Q: What surface does the binder cover on this target, a NERD domain-containing protein from Bacillaceae?

The target sequence is: MKKERKISKEIEKLKAMRIRISKSHPKYELVEEHLRIRMSGYKGEKSLDYYLKFLPEKRYRILNGLRLPDKSTNTHFEIDTLLLSNSLMLDIDAKNHKGEIYFDHQFNQMFQTYDNIKKTYACPTTQLHRHQLQLRRLLQAYKFPIIPVESLVVFTNLSTTLTSSPNHPYAHKIIHSAGLLSKIEQFEKDHRKIILENKHIQRLTKLLLQLDTPFDGNILERFGINKSELLKGVHCPVCETLPMERTPRKWKCNNCGHSSYDAYLDSISHYFLLKGNTITNEKLRDFLLLPSRHAARNILRSWNLQREGKTKGSVYFYQDE

The starting binder, a 63-residue minibinder, is: MSRSRRRRRRAIRALIEALFARLPGLTPEELIAILRALRPYFDEDDYNFVAEMFRERIKELRE

Predicted structure:
Amino acid sequence: MKKERKISKEIEKLKAMRIRISKSHPKYELVEEHLRIRMSGYKGEKSLDYYLKFLPEKRYRILNGLRLPDKSTNTHFEIDTLLLSNSLMLDIDAKNHKGEIYFDHQFNQMFQTYDNIKKTYACPTTQLHRHQLQLRRLLQAYKFPIIPVESLVVFTNLSTTLTSSPNHPYAHKIIHSAGLLSKIEQFEKDHRKIILENKHIQRLTKLLLQLDTPFDGNILERFGINKSELLKGVHCPVCETLPMERTPRKWKCNNCGHSSYDAYLDSISHYFLLKGNTITNEKLRDFLLLPSRHAARNILRSWNLQREGKTKGSVYFYQDE
Amino acid sequence: MSRSRRRRRRAIRALIEALFARLPGLTPEELIAILRALRPYFDEDDYNFVAEMFRERIKELRE
Repeated sequence: MKKERKISKEIEKLKAMRIRISKSHPKYELVEEHLRIRMSGYKGEKSLDYYLKFLPEKRYRILNGLRLPDKSTNTHFEIDTLLLSNSLMLDIDAKNHKGEIYFDHQFNQMFQTYDNIKKTYACPTTQLHRHQLQLRRLLQAYKFPIIPVESLVVFTNLSTTLTSSPNHPYAHKIIHSAGLLSKIEQFEKDHRKIILENKHIQRLTKLLLQLDTPFDGNILERFGINKSELLKGVHCPVCETLPMERTPRKWKCNNCGHSSYDAYLDSISHYFLLKGNTITNEKLRDFLLLPSRHAARNILRSWNLQREGKTKGSVYFYQDE
Repeated sequence: MSRSRRRRRRAIRALIEALFARLPGLTPEELIAILRALRPYFDEDDYNFVAEMFRERIKELRE
């Protein structure tokens, strides 16, 4: 794979925020719901990797989790999985909805029935049409030949029942993940003409990786949560309770009894996910409720070595790479 | 690690893995409650080993 599938920065921020706000906070349930939805989406996408590994490595460039610019609208669009070959591009959108799914062509809707609850969504094929347009504009802007772009909505939960209104014109674009390899074989037969030479594929792959702009927005602002509302202390890596008690040798959780030499490392990561890109001894002492500058100094040095971060004087920087 | 501690850790691992396999539908909250209930049955070192196993299982469920 030319870009491996990773948990998004947004998910990491949501995980940190769920731990760092009170369970009684008015936004707690909203944060937990968003995290659940995003994690479920990631698990669905990750499940495709099982099928994608059967593809010939020399035939396909596989790019997961792309966030690409659309200069015509000054916006971005996201692709779960993009396959590149000499003859086609394939945009794969993963869905993990459970239960019975019905696709209504008349109003471009998708209905989910699960546990006697019915939910309504926009039909996912509409997004595929937008992505197809956006990909073509990107190719033209960078002077690549126009290559066929195929699109699939792939349902990754094997127990999900897929149905549609009669003669739904896009039903052929909707499959279960078990049918993925067969559908790719069909597209290969439909698109036999070589359009991009291997040099073009290599250039296009590099360009897409350079254009990839992962979301890194202010998650607290999105939920209307103030930094001052964040719970302080070292969190327990087992039960996530705050704060752990500092003992001479270990951090100890008074809730579940777990102890650890280095539980503070994950707590420092919460600071960088939620509060800012730099930290000082004073900010660390405040955030982790540390008793002395010496304790914080030792912790910062240990964290910086383990993260391979940078320092300038008394300021420590998050290292993205 | 001594041979006897390594043997004990293997036995504990097998027991906890069997528990997870027998009860696959446990939530993270239920797992934490079980872990706390196990506290009296292990010394500190063995309990921390058990707690690390529960940490990994809870991480998998939240992933």

A: Mainly two cysteine-containing loops, around target Cys239 and Cys256, and the strand running from Gly257 to Ser259. The binder meets them with its second and third helices. Nothing here has been made or assayed; all structures and binding effects are computed. Each trial is compared with the incumbent, the best design so far.

Q: Trial 1 mutates the starting binder with Glu44Gln+Arg55His. What happens?

A: Predicted affinity decreases sharply, and no reliable binding arrangement emerges. Both positions are on helix 3. In the incumbent, Glu44 only grazes target Ser259, while Arg55 rests on target Pro237 and Val238 and forms a salt bridge with Asp266. Histidine is shorter and mostly neutral, so it may not replace those contacts, although either mutation could be responsible.

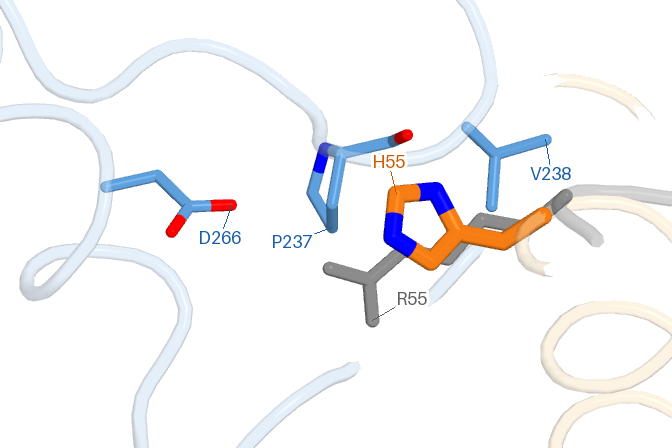
Arg55His beside target Pro237, Val238 and Asp266, with the old side chain gray, the new one orange and target residues blue. Throughout, dashed lines are the polar contacts of just the one model drawn; the text follows the consensus of the predictions, so the two can differ.

Q: What about Ala51Glu+Arg55Leu in trial 2?

A: This pair is predicted to be severely damaging, leaving the binder without a dependable placement. Binder Ala51, on helix 3, lies against target His258, where glutamate may be too bulky. Leucine keeps a nonpolar surface at 55 but has less reach than arginine. The two effects cannot be separated.

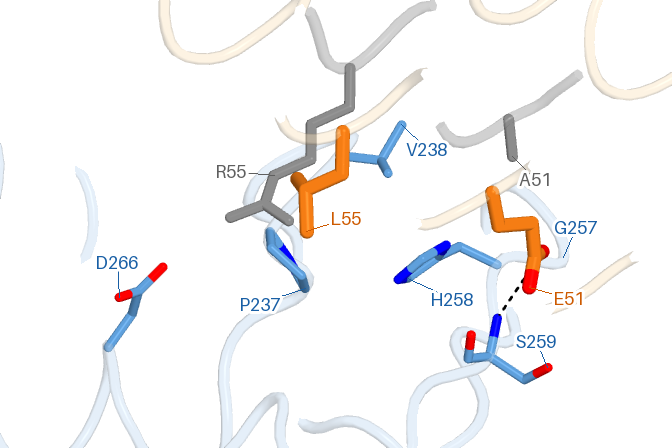
Arg55Leu and Ala51Glu near target Pro237, Val238, His258 and Asp266.

Q: Trial 3 is Ile32Val+Ala51Ser+Arg55Tyr. How does it compare?

A: It outperforms the starting design in silico and becomes the incumbent. On helix 2, Val32 touches target Val238 as well as Cys239, which isoleucine already met. Ser51 stays against target His258 and adds a hydrogen bond to it. Tyr55 gives up the Asp266 salt bridge but still covers Pro237 and Val238, a nonpolar surface suited to an aromatic ring.

Elsewhere, binder Arg62 gains hydrogen bonds to the backbone of those same residues. Hydrogen bonds are lost from binder Arg36 to the Asn255 side chain, Asn48 to the Ser259 backbone, and Glu52 to His258. No single mutation can take the credit.

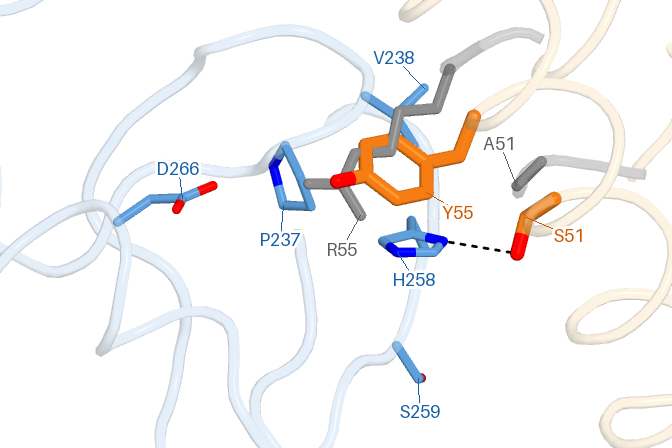
Arg55Tyr and Ala51Ser near target Pro237, Val238, His258 and Asp266.

Q: And trial 4, Arg36Tyr+Ser51Ala?

A: The combination is expected to hurt badly, and the modelled complex becomes uncertain. In the incumbent, Arg36 on helix 2 lies along target Asn255 and Cys256 and hydrogen-bonds to the Asn255 backbone. A rigid ring may fit there less well than a flexible chain. Alanine also removes the hydroxyl that bonds to His258, though the starting design manages without it.

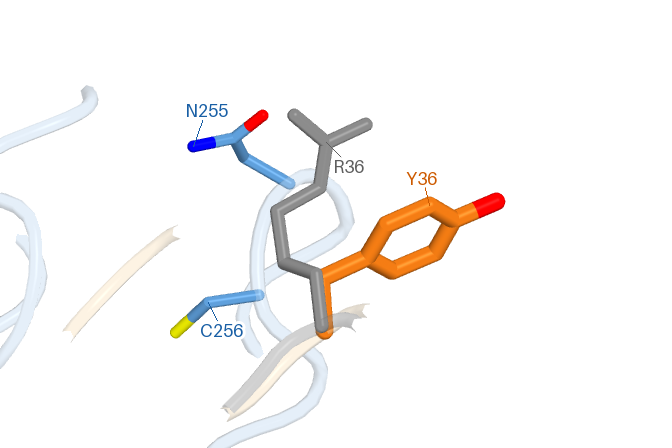
Arg36Tyr at target Asn255 and Cys256, with the variant superimposed on the earlier pose.

Q: How does Arg39Tyr+Tyr47Leu+Glu63Gln fare in trial 5?

A: It underperforms heavily in silico, with no trustworthy docking. Binder Arg39 on helix 2 and the terminal Glu63 only brush the target. Tyr47, on helix 3, does more, lying against target Gly257 and hydrogen-bonding to the Cys256 backbone. Leucine has neither the flat ring nor the hydroxyl, making it the likeliest cause, though this is an inference.

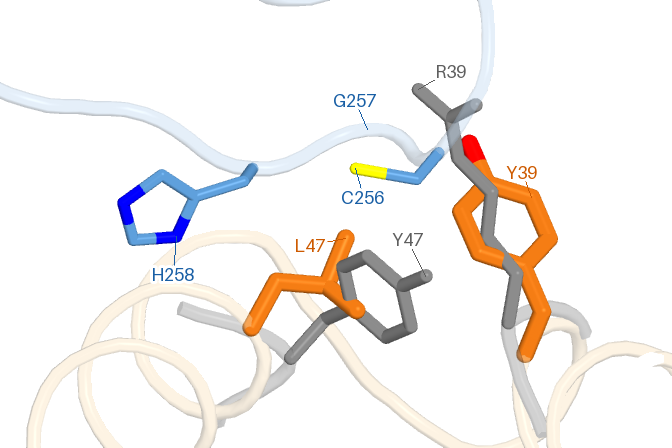
Tyr47Leu and Arg39Tyr by target Cys256, Gly257 and His258, with the variant overlaid on the earlier pose.

Q: Trial 6 brings Ser51Asp+Glu52Ile+Arg62Leu. What is the result?

A: There is a large decrease in predicted affinity, and no convincing complex forms. Binder Ser51 and Glu52 both touch target His258, so that contact changes on two sides. Arg62, at the end of helix 3, bonds to the backbone of target Pro237 and Val238 and pairs with Glu240. A leucine side chain can do neither, which plausibly contributes.

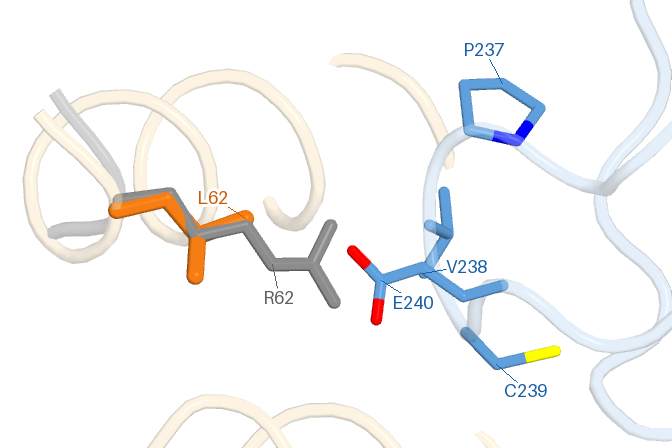
Arg62Leu near target Pro237, Val238, Cys239 and Glu240, with the variant placed on the earlier pose.

Q: What does Arg36Leu+Asn48Gln+Arg62Met do in trial 7?

A: Predicted affinity decreases, and the binder moves to a different site. Leu36 now meets target Ala178 instead of Asn255 and Cys256. On helix 3, Asn48 had a hydrogen bond to target Ser259, whereas Gln48 just skims Tyr50. Met62 sits against target Pro56 and Glu185, with a backbone hydrogen bond to Arg59. Losing the polar tips of both arginines may remove what specifies the original site.

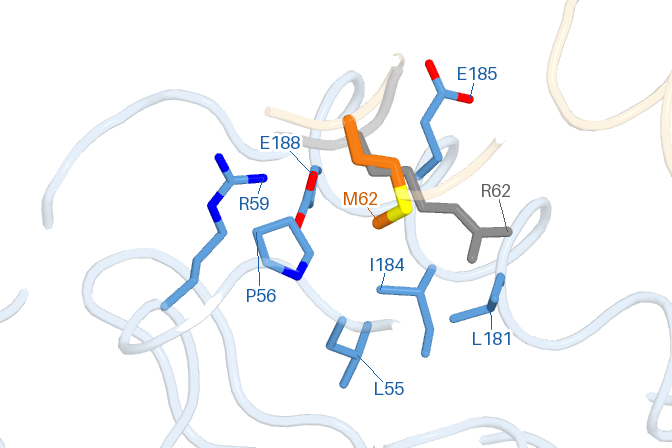
Arg62Met near target Pro56, Arg59 and Glu185, with the old binder superimposed on the new pose.

Q: Trial 8 is Ser51Pro+Arg62Lys. How does that go?

A: These mutations are predicted to be highly damaging, and the binder's position is unresolved. Proline removes the hydroxyl directed at target His258 and tends to distort a helix. Lysine keeps the charge for target Glu240 but lacks arginine's broad guanidinium group for bonding to the neighboring backbone. With proline present, the cost of lysine alone is unknown.

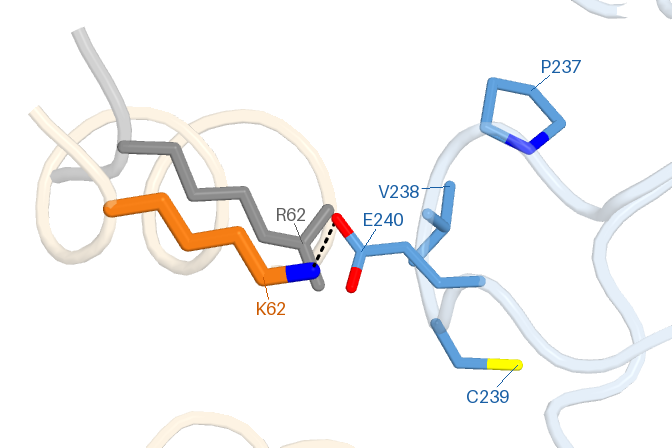
Arg62Lys beside target Pro237, Val238, Cys239 and Glu240.

Q: What of Glu17Met+Asn48Glu in trial 9?

A: Predicted affinity increases, and both mutations enter the incumbent. Binder residue 48 trades its hydrogen bond with target Ser259 for a salt bridge with Lys250, consistent with glutamate's added length and negative charge. Residue 17, on helix 1, has no lasting target contact in either form. The salt bridge is the more evident explanation, but it is not tested alone.

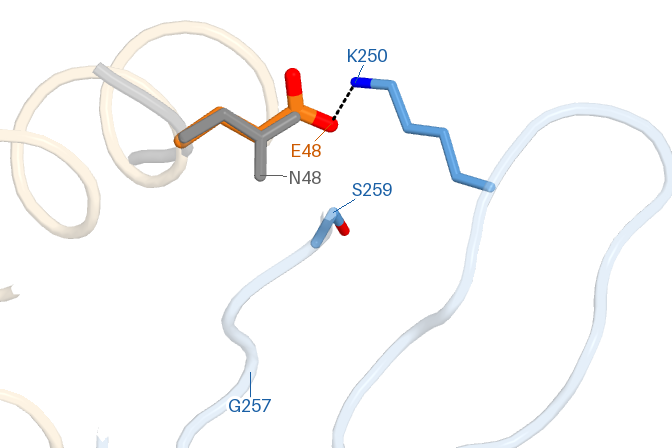
Asn48Glu with target Lys250, Gly257 and Ser259.

Q: And Val32Tyr+Glu48Gln+Tyr55Ile in trial 10?

A: This set is expected to hurt greatly; no credible bound arrangement appears. Glutamine lacks the charge that pairs with target Lys250. Tyrosine at 32 may crowd Val238 and Cys239, while isoleucine at 55 may fall short of covering Pro237 and Val238. Any of these could matter.

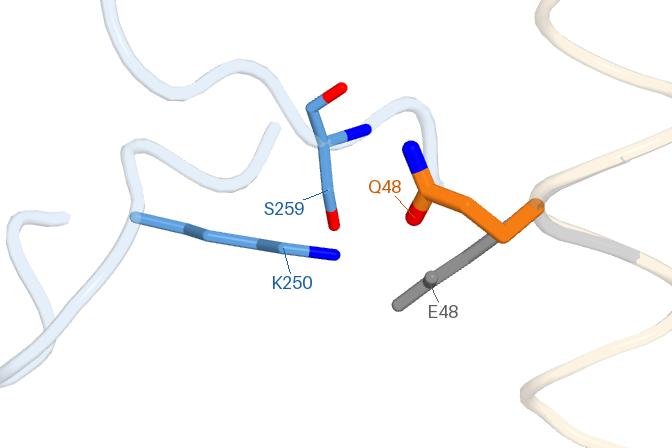
Glu48Gln near target Lys250 and Ser259, with the variant overlaid on the earlier pose.

Q: Trial 11 makes Arg22Ala+Arg36Lys. What follows?

A: The pair is predicted to be advantageous and is carried forward. Binder Lys36 lies along target Asn255 and Cys256 as arginine did, but its hydrogen bond goes to the Asn255 side chain instead of the backbone. Residue 22, on helix 1, makes no persistent target contact before or after. So small a contact change does not clearly explain the gain.

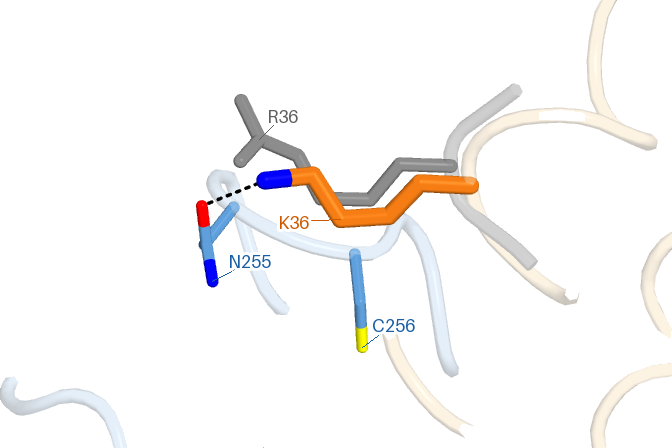
Arg36Lys against target Asn255 and Cys256.

Q: How about Val32Ala+Glu48Thr in trial 12?

A: It underperforms the incumbent in silico. Ala32 still touches target Val238 and Cys239, but the short, neutral Thr48 loses the Lys250 salt bridge and finds no stable replacement. Binder Ile58 gains contact with Val238, while binder Glu29 comes close to the similarly charged target Glu240, and Arg62 loses its backbone hydrogen bond to target Lys15. The missing salt bridge probably contributes, as may the smaller side chain at 32.

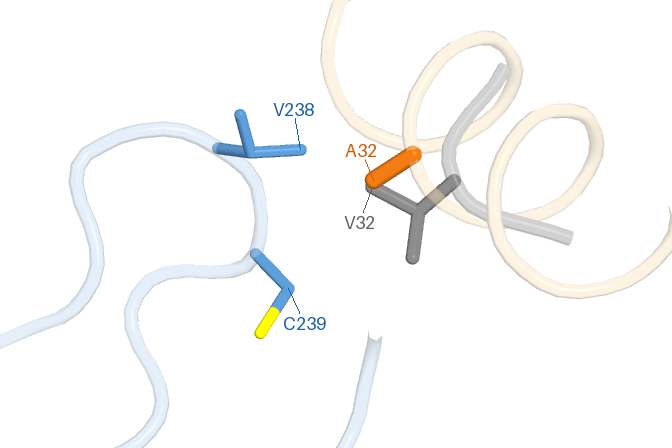
Val32Ala at target Val238 and Cys239.

Q: Trial 13 is Arg9His+Ala33Glu. What does it give?

A: Both are predicted to be tolerated, with essentially no change, so the incumbent stays. Neither binder position, 9 on helix 1 or 33 on helix 2, holds a steady contact with the target before or after, which fits that result.

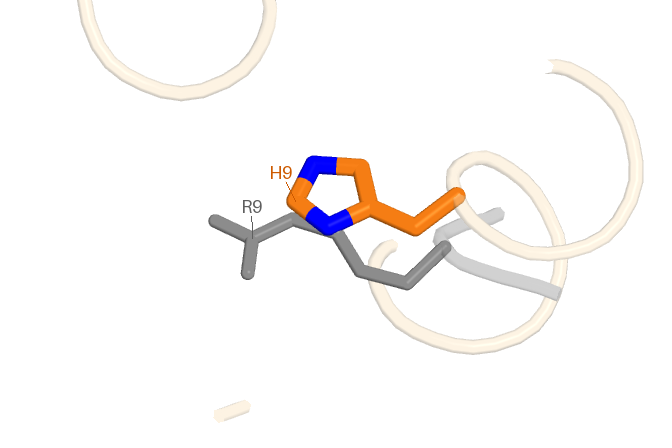
Arg9His, with no target residue near enough to be drawn.

Q: And trial 14, Val32Met+Ile58Val?

A: Predicted affinity decreases steeply, and the binder has no well-defined placement. Val32 sits against target Val238 and Cys239, while Ile58, on helix 3, only just reaches Val238. Methionine may be too long for that spot, and shortening residue 58 could loosen the binder's own packing. Neither explanation is isolated.

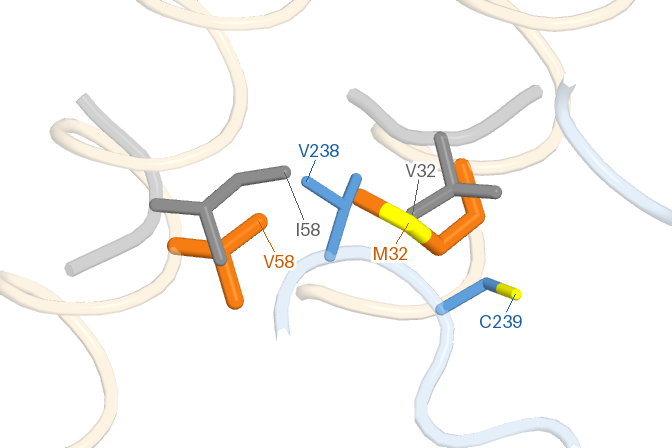
Val32Met and Ile58Val near target Val238 and Cys239.

Q: Which design is best overall?

A: The one from trial 11, carrying Glu17Met+Arg22Ala+Ile32Val+Arg36Lys+Asn48Glu+Ala51Ser+Arg55Tyr. It far outperforms the starting design in silico, and its interface is predicted with confidence.

Its sequence is: MSRSRRRRRRAIRALIMALFAALPGLTPEELVAILKALRPYFDEDDYEFVSEMFYERIKELRE

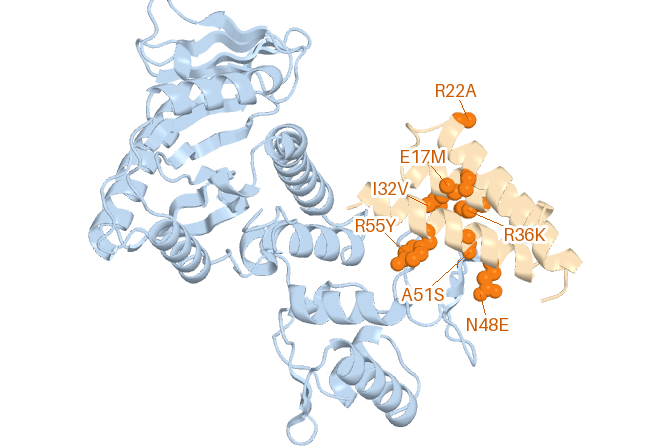
The final complex, with the target pale blue, the binder pale orange and the side chains that differ from the start as orange spheres.

Q: What does this target want from a binder?

A: The predictions favor a compact, branched valine at binder position 32 against target Val238 and Cys239, and tyrosine at 55 over Pro237, Val238 and His258. Arg62 completes that side, bonding to the loop backbone and pairing with Glu240.

Around the other loop, they favor a flexible, basic side chain at binder position 36 for target Asn255 and Cys256, Tyr47 against Gly257 and the Cys256 backbone, and a small serine at 51 bonding to His258. Binder Glu44 and Glu48 supply negative charge for target Lys252 and Lys250.

The predictions disfavor long or aromatic side chains at 32, acids or proline at 51, histidine, leucine or isoleucine at 55, neutral replacements for Glu48 or the basic residue at 36, and replacing Tyr47 or Arg62. Because every trial combines mutations, these preferences are inferred from patterns across the designs.